Client: The target is an N-acetyltransferase domain-containing protein: MLNKIVPYEENYHDNLIDIWYKAVCHTHTFLTDEDIEFYHQMLQNGALNEVEIWLELNENKEPTGFIGLDGAKIEMLFVDPKYHGRGIGSRLIKHAEKLKGSNLQVDVNEQNDGAYTFYKRFGFVQIGRSELDSSGRPFPLLHLVIKS

The starting nanobody, numbered sequentially, is: DVQLVESGGGLVNPGGSLRLSCAASGRTSSTSLSGWFRQAPGKEREFVVAILRKGGTYDAVSLEGRFTISRDNAKNTVYLQINSLRPEDTAVYYCASARNLFGIYEPMRAFGLYWGQGTLVTVSS

Co-folded model of the target and the binder:
């Protein structure tokens, strides 16, 4: 009863952007402040509507983390840093696996060792690598797929 | 791959307006962010405006709202409406797109995985 994963509704919009901001500032040190502000503005202007979102609520009905999906591809996975270590990220991925099946995919920046380690522990394996990121910049992406 | 082709540039008087078009072809369903950049003579390329696949927009604050982006998904075309044109708007305008919203470095300067060849806008002085 205490931890419930629910579909996104517009009333969670600001809470999820706040979670994203805290998480990115905590973990994505390769992004500049200007990068973070650009993404922050895109999120405020409707980027959450570009993906299928599921979020976990605590006992007070407050969001603690969320996952954004485009089909079987994980486009976003963010957990409020103050709730780290409670299995929220794993539960969100498990929920996505239940919804989308065994072809769940995610791309991670090669420089983001923490995210790579997390997905590897969950059971993702690398199936590819791109030299350039989705912007065409020299920040390689690792392409991961879940093994089932 | 996605190919982008800009059109609609030309010579215009100060105070006038232009609409630029960016036609996309190829695997266009894989792009989630499209936008316009410009490069004036002797300057670095700068961000103008961006639009999400589902319609959210963001524009550079320094452009004072004179630049409006829109899209027609049926035609795979993104438009840039430029109003109240000034001589300092003279530049080559580039259409750009990106496959994915997140993890992009320096999006204000070069977020495009795909780029068009550019279209010249000249505002007479």
């Amino acid at each position: 009863m205490l931890n419930k994963i629910v579909p996104y509704e517009e009333n969670y919009h600001d809470n999820l952007i706040d979670i994203w901001y805290k998480a990115v500032c905590h973990t994505h040190t390769f992004l500049t402040d200007e990068d973070i502000e650009f993404y922050h503005q895109m999120l405020q202007n409707g980027a959450l509507n570009e993906v299928e979102i599921w979020l976990e609520l605590n006992e007070n009905k407050e969001p603690t983390g969320f996952i954004g999906l485009d089909g079987a591809k994980i486009e976003m996975l963010f957990v409020d840093p103050k709730y780290h270590g409670r299995g929220i990220g794993s539960r969100l991925i498990k929920h996505a696996e239940k919804l989308k099946g065994s072809n769940l995919q995610v791309d991670v920046n090669e420089q983001n060792d923490g995210a790579y380690t997390f997905y590897k522990r969950f059971g993702f394996v690398q199936i590819g690598r791109s030299e350039l990121d989705s912007s065409g910049r020299p920040f390689p992406l690792l392409h991961l797929v879940i093994k089932s | 791959d996605v190919q982008l082709v800009e059109s609609g540039g030309g010579l215009v008087n100060p105070g006038g307006s232009l609409r630029l078009s960016c036609a996309a072809s190829g695997r266009t369903s894989s792009t989630s962010l499209s936008g316009w950049f410009r490069q004036a003579p002797g300057k670095e390329r700068e961000f103008v405006v961006a639009i999400l696949r589902k319609g959210g927009t963001y524009d550079a604050v320094s452009l004072e709202g004179r630049f409006t982006i829109s899209r027609d998904n049926a035609k795979n075309t993104v438009y840039l409406q430029i109003n109240s044109l000034r001589p300092e708007d003279t530049a080559v305008y580039y259409c750009a797109s990106a496959r994915n919203l997140f993890g992009i470095y320096e999006p204000m300067r070069a977020f495009g995985l795909y780029w068009g060849q550019g279209t010249l806008v000249t505002v007479s002085s």

Consultant: Every structure and binding outcome here is computed rather than measured.

Client: What does Y58F+I104L+E106G do?

Consultant: Predicted affinity is higher, so this becomes the parent sequence. In CDR2, Phe58 keeps tyrosine's contacts with target Phe38, Gln41 and Met42 and adds Asn45, plausibly suiting this partly greasy patch. In CDR3, positions 104 and 106 lose backbone hydrogen bonds to target Tyr39 and Asp35. No single mutation can be credited.

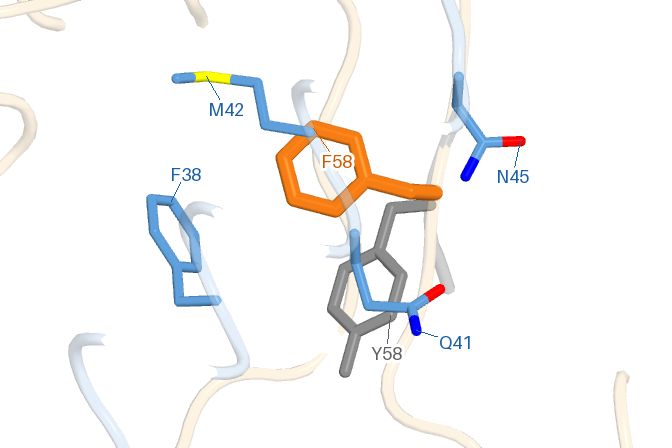
Y58F beside target Phe38, Gln41, Met42 and Asn45, with old side chains gray, new ones orange and target residues blue. Each close-up shows one of several predicted models, with close polar atoms joined by dashes; a bond that most other predictions lack is treated as absent in the text.

Client: And L52R+R53K+N100R?

Consultant: Predicted affinity is far lower, and no reliable binding arrangement emerges. In the parent, Leu52 rests against target Met42, Gly46, Ala47 and Glu50, Arg53 grazes Glu50 and Asp70, and Asn100 hydrogen-bonds to Lys73. Arginine might fit poorly in leucine's place or repel that lysine.

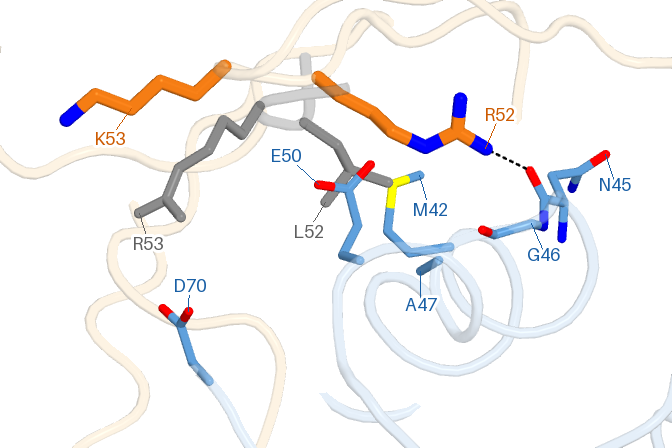
L52R and R53K near target Met42, Gly46, Ala47, Glu50 and Asp70.

Client: How about F58M+F102Y?

Consultant: The pair is expected to hurt badly. The binder shifts, and Met58 retains only target Phe38 and Met42. CDR3's Phe102 lies against target Met42, Leu43 and Met76, whereas Tyr102 meets Tyr39 instead. A hydroxyl may be unwelcome among those nonpolar residues, though either mutation could be responsible.

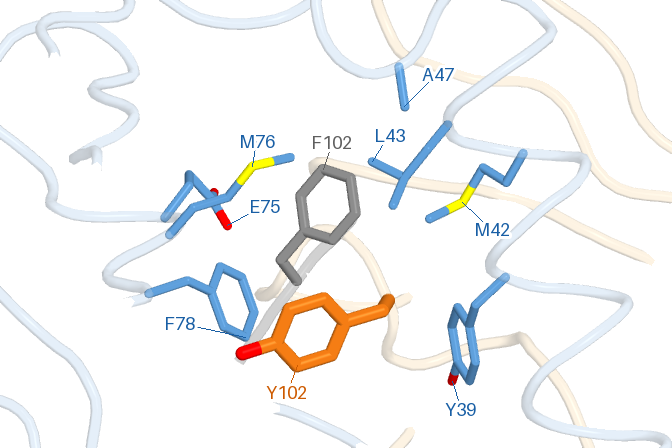
F102Y near target Tyr39, Met42, Leu43 and Met76.

Client: What happens with F58Y+R99S?

Consultant: Predicted affinity falls sharply. The binder repositions, leaving Tyr58 on target Asn45 and Gly46, away from Phe38, Gln41 and Met42. Binder position 99 has no stable contact either way, but could affect CDR3's shape.

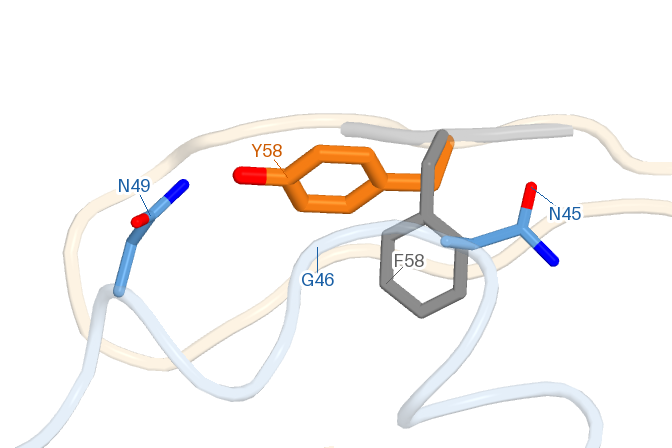
F58Y near target Asn45, Gly46 and Asn49, with the old binder overlaid on the new pose.

Client: And F58D alone?

Consultant: It gives much lower predicted affinity. Asp58 still touches target Gln41 and Met42 but loses Phe38 and Asn45, while binder Leu33, Leu101 and Phe102 all leave Met42. The likely cost is placing a charge against a hydrophobic surface.

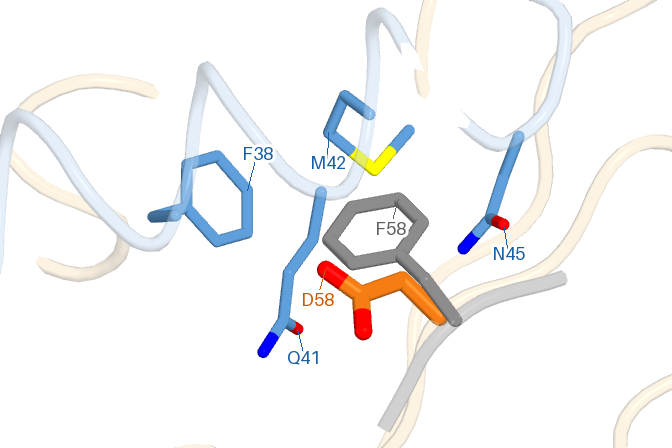
F58D beside target Phe38, Gln41, Met42 and Asn45.

Client: What about F58G+G112S?

Consultant: Predicted affinity is about unchanged, and the parent stays. Gly58 only brushes target Phe38, Gln41 and Met42, and CDR3's position 112 remains marginal near target Asp133. The binder shifts, bringing its Ala50 onto Phe38 and hydrogen-bonding its Ser32 to Glu75. That may compensate, so the ring at 58 seems dispensable in this arrangement.

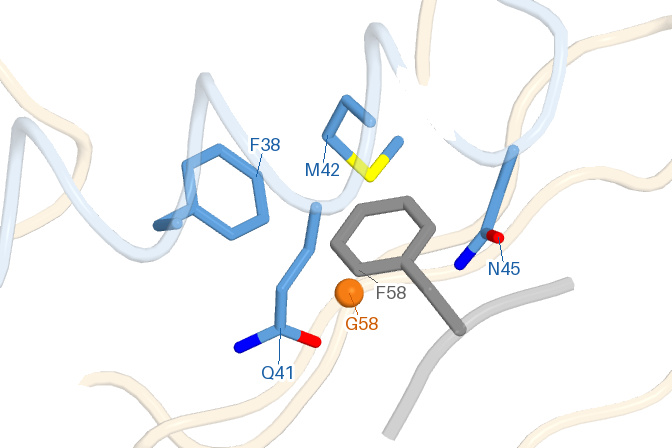
F58G beside target Phe38, Gln41, Met42 and Asn45.

Client: How does Y105S+R109D fare?

Consultant: These CDR3 mutations are expected to help, and both enter the parent sequence. Position 105 trades target Phe30 for His28. Position 109 gives up packing on target Phe139 for a salt bridge with Arg137, and binder Gly106 gains a backbone hydrogen bond to Tyr39. Charge pairing is a plausible, unisolated contribution.

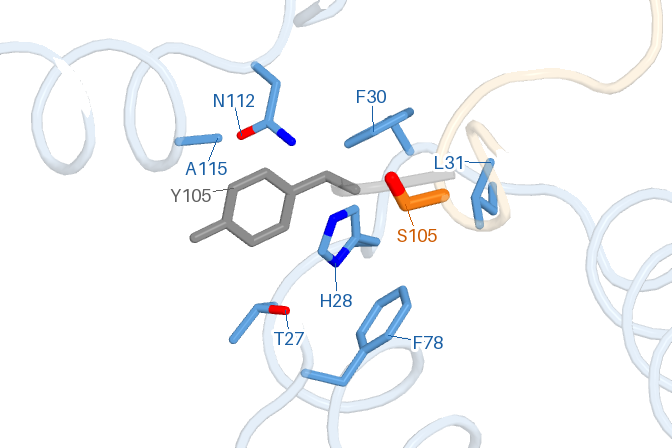
Y105S near target His28, Phe30 and Leu31.

Client: And L52R+F102W+M108Q?

Consultant: Predicted affinity drops steeply, with no trustworthy pose. The parent has Leu52 and Phe102 on target Met42, and Met108 on Phe38, so adding charge, bulk and polarity may disrupt that hydrophobic packing. Arg52 is shared with the other candidate lacking a dependable pose, which is suggestive only.

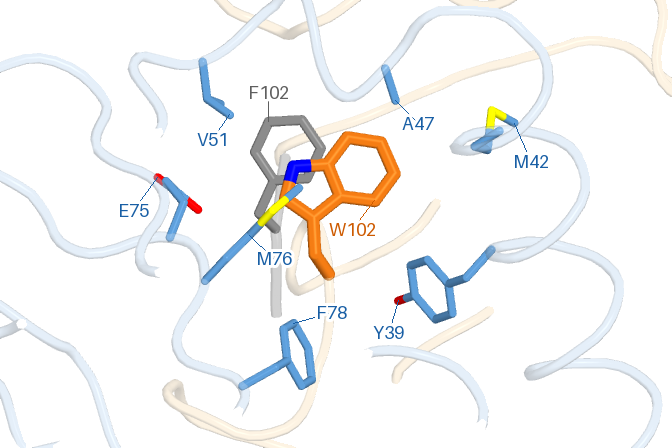
F102W near target Tyr39, Met42 and Met76.

Client: What does L52M+F58Y do?

Consultant: Expect it to hurt considerably. Met52 loses target Gly46, Tyr58 loses Met42, and the shifted binder drops the salt bridge between its Asp109 and target Arg137. Even conservative changes here may unsettle the whole fit.

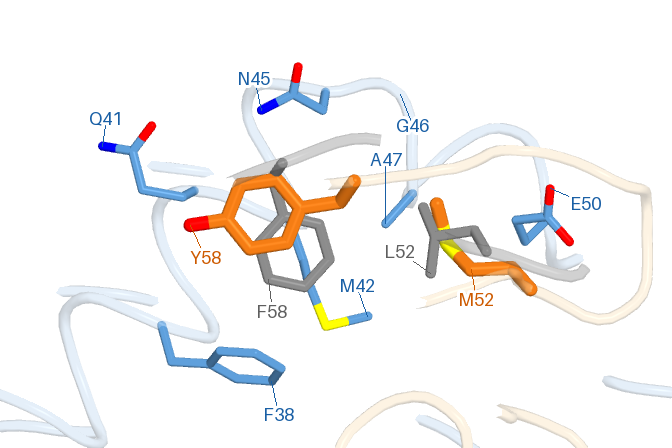
L52M and F58Y near target Phe38, Met42, Gly46 and Glu50.

Client: What about G112F?

Consultant: Predicted affinity rises, and the parent sequence adopts it. Gly112 has no lasting contact, whereas Phe112 packs against target Phe38, probably burying more of that aromatic ring. Binder Asp109 exchanges its Arg137 salt bridge for a hydrogen bond to target Ser134, which binder Pro107 now touches too.

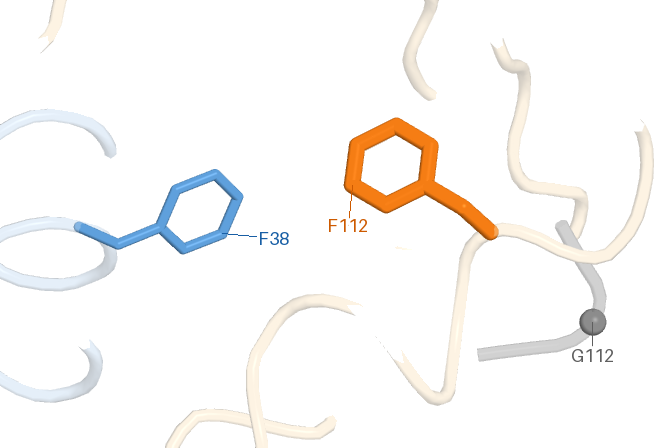
G112F beside target Phe38, with the old binder overlaid on the new pose.

Client: And G56Y+L101Q+A110L?

Consultant: Predicted affinity is far lower. Tyr56 extends glycine's faint contact with target Asn45 to Gly46 and Asn49, position 101 stays peripheral, and Leu110 leaves alanine's partner, target Phe139, for Asp133, Ser134 and Arg137. Meanwhile binder Leu104 loses its hold on target Trp20 and Tyr39, which may outweigh the additions.

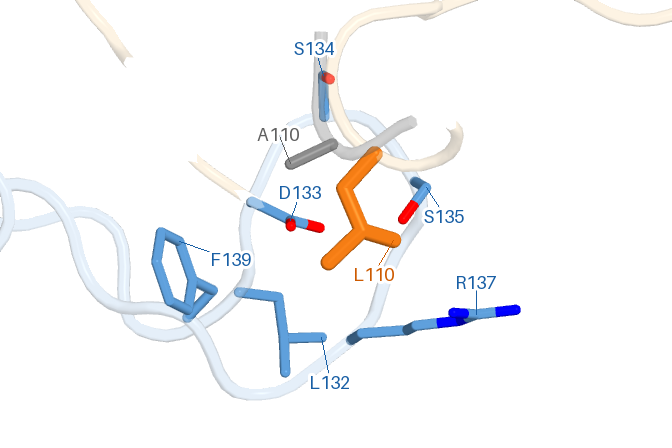
A110L near target Asp133, Ser134, Arg137 and Phe139.

Client: How about G106E+M108S+D109I?

Consultant: Together they are expected to hurt. The binder moves, and Glu106 hydrogen-bonds to target His28 and Asn112 instead of Tyr39, whose backbone-mediated bonding passes to binder Ser108 and Ile109. Methionine's packing on target Glu34 and Phe38 disappears, as do aspartate's bonds to Ser134 and Ser135. Ile109 reaches Phe38, apparently without making up the loss.

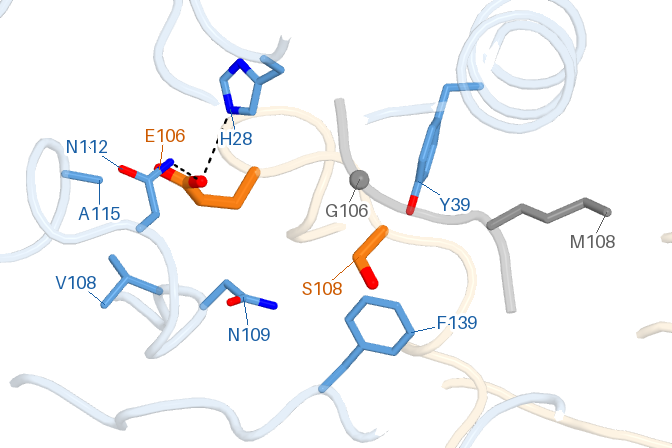
G106E and M108S near target His28, Tyr39 and Asn112, with the old binder overlaid on the new pose.

Client: What happens with K54R+F102S+D109I?

Consultant: Predicted affinity holds roughly level, so the parent is kept. Arg54 preserves lysine's hydrogen bonds to target Asn49 and Glu50. Phe102 only skims target Glu75 in this parent, while Ser102 hydrogen-bonds to it and Lys73. Ile109 loses the bonds to target Ser134 and Ser135, so gains and losses may cancel.

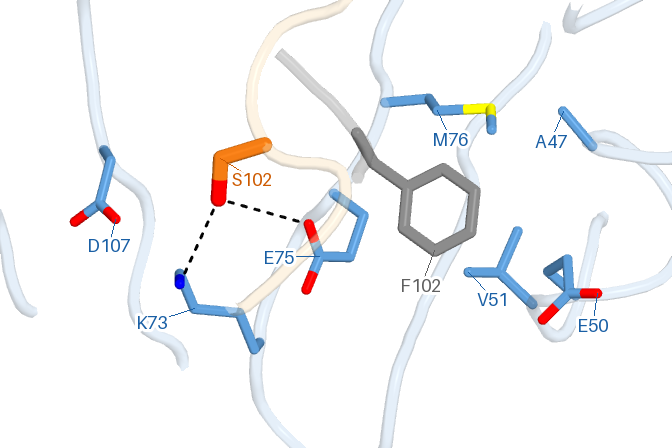
F102S near target Lys73, Glu75 and Met76.

Client: And M108S by itself?

Consultant: Predicted affinity is lower. Ser108 adds a hydrogen bond to target Asp35 and still touches Phe38, but loses Glu34, while binder Leu104 loses its bond to Trp20 and its contact with Phe78. Methionine's long nonpolar side chain probably fills this space better and steadies the loop.

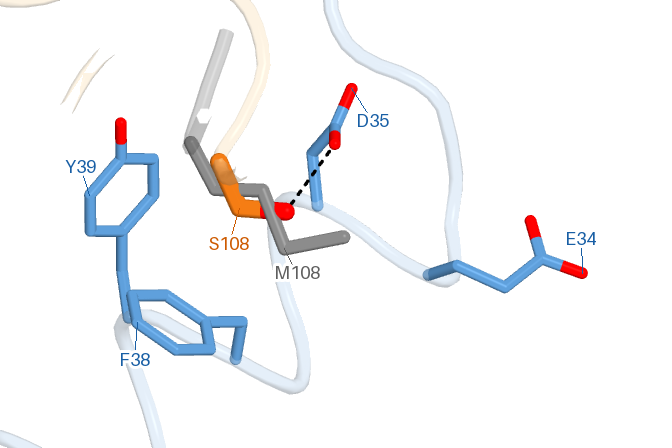
M108S beside target Glu34, Asp35, Phe38 and Tyr39.

Client: What about S105R+D109Y?

Consultant: There is little change in predicted affinity, and neither mutation is kept. Ser105 only grazes target Phe30, Leu31 and Tyr39, whereas Arg105 packs against Phe78. Tyr109 forfeits aspartate's bonds to target Ser134 and Ser135, perhaps offset by that packing and a salt bridge from binder Arg53 to target Asp70.

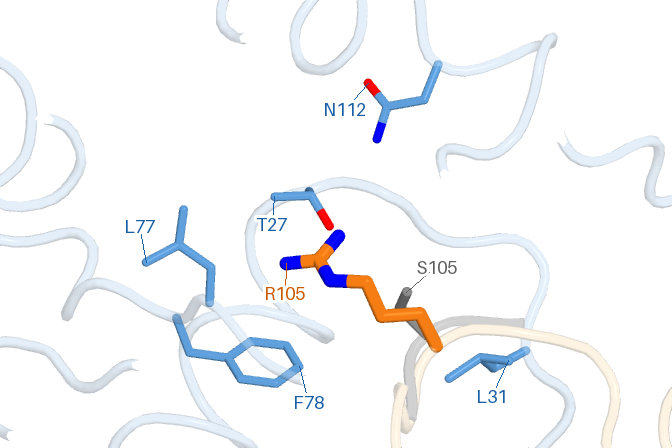
S105R near target Leu31 and Phe78.

Client: Which design comes out best overall?

Consultant: The one carrying Y58F+I104L+Y105S+E106G+R109D+G112F, with a confidently modelled interface and much higher predicted affinity than the start: DVQLVESGGGLVNPGGSLRLSCAASGRTSSTSLSGWFRQAPGKEREFVVAILRKGGTFDAVSLEGRFTISRDNAKNTVYLQINSLRPEDTAVYYCASARNLFGLSGPMDAFFLYWGQGTLVTVSS

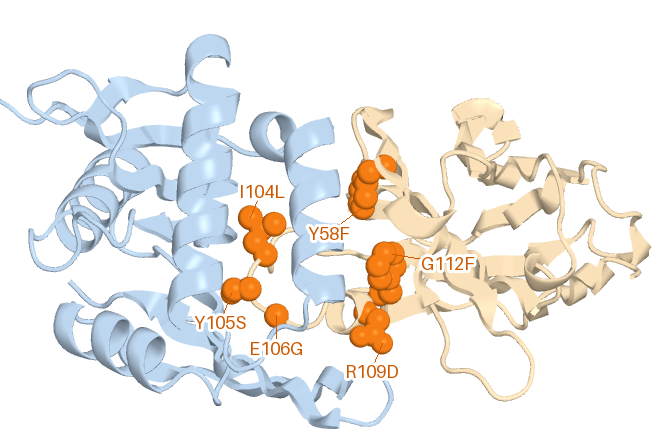
The final complex, target pale blue and binder pale orange, with side chains that differ from the start as orange spheres.

Client: So what does this target want from a binder?

Consultant: The predictions favor hydrophobic coverage of the target's helical surface around Phe38 and Met42. Binder Phe47, Phe58, Met108 and Phe112 surround Phe38, while Leu52 and Phe58 cover Met42. Single mutations support phenylalanine over glycine at 112, methionine over serine at 108, and phenylalanine over aspartate at 58.

Elsewhere, the best model places nonpolar Leu104 against target Trp20, Tyr39, Leu43, Met76 and Phe78, and aromatic Phe111 against Leu132, Phe139 and Leu141. Hydrogen bonds link binder Lys54 to target Asn49 and Glu50, and Asp109 to Ser134 and Ser135, although 54, 102, 105 and 109 tolerate some combined changes.

The predictions disfavor negative charge at 58, shrinking Met108 to serine and, on evidence from combinations only, replacing Leu52 or restoring Tyr58. They also caution against adding peripheral contacts at the expense of Leu104's packing.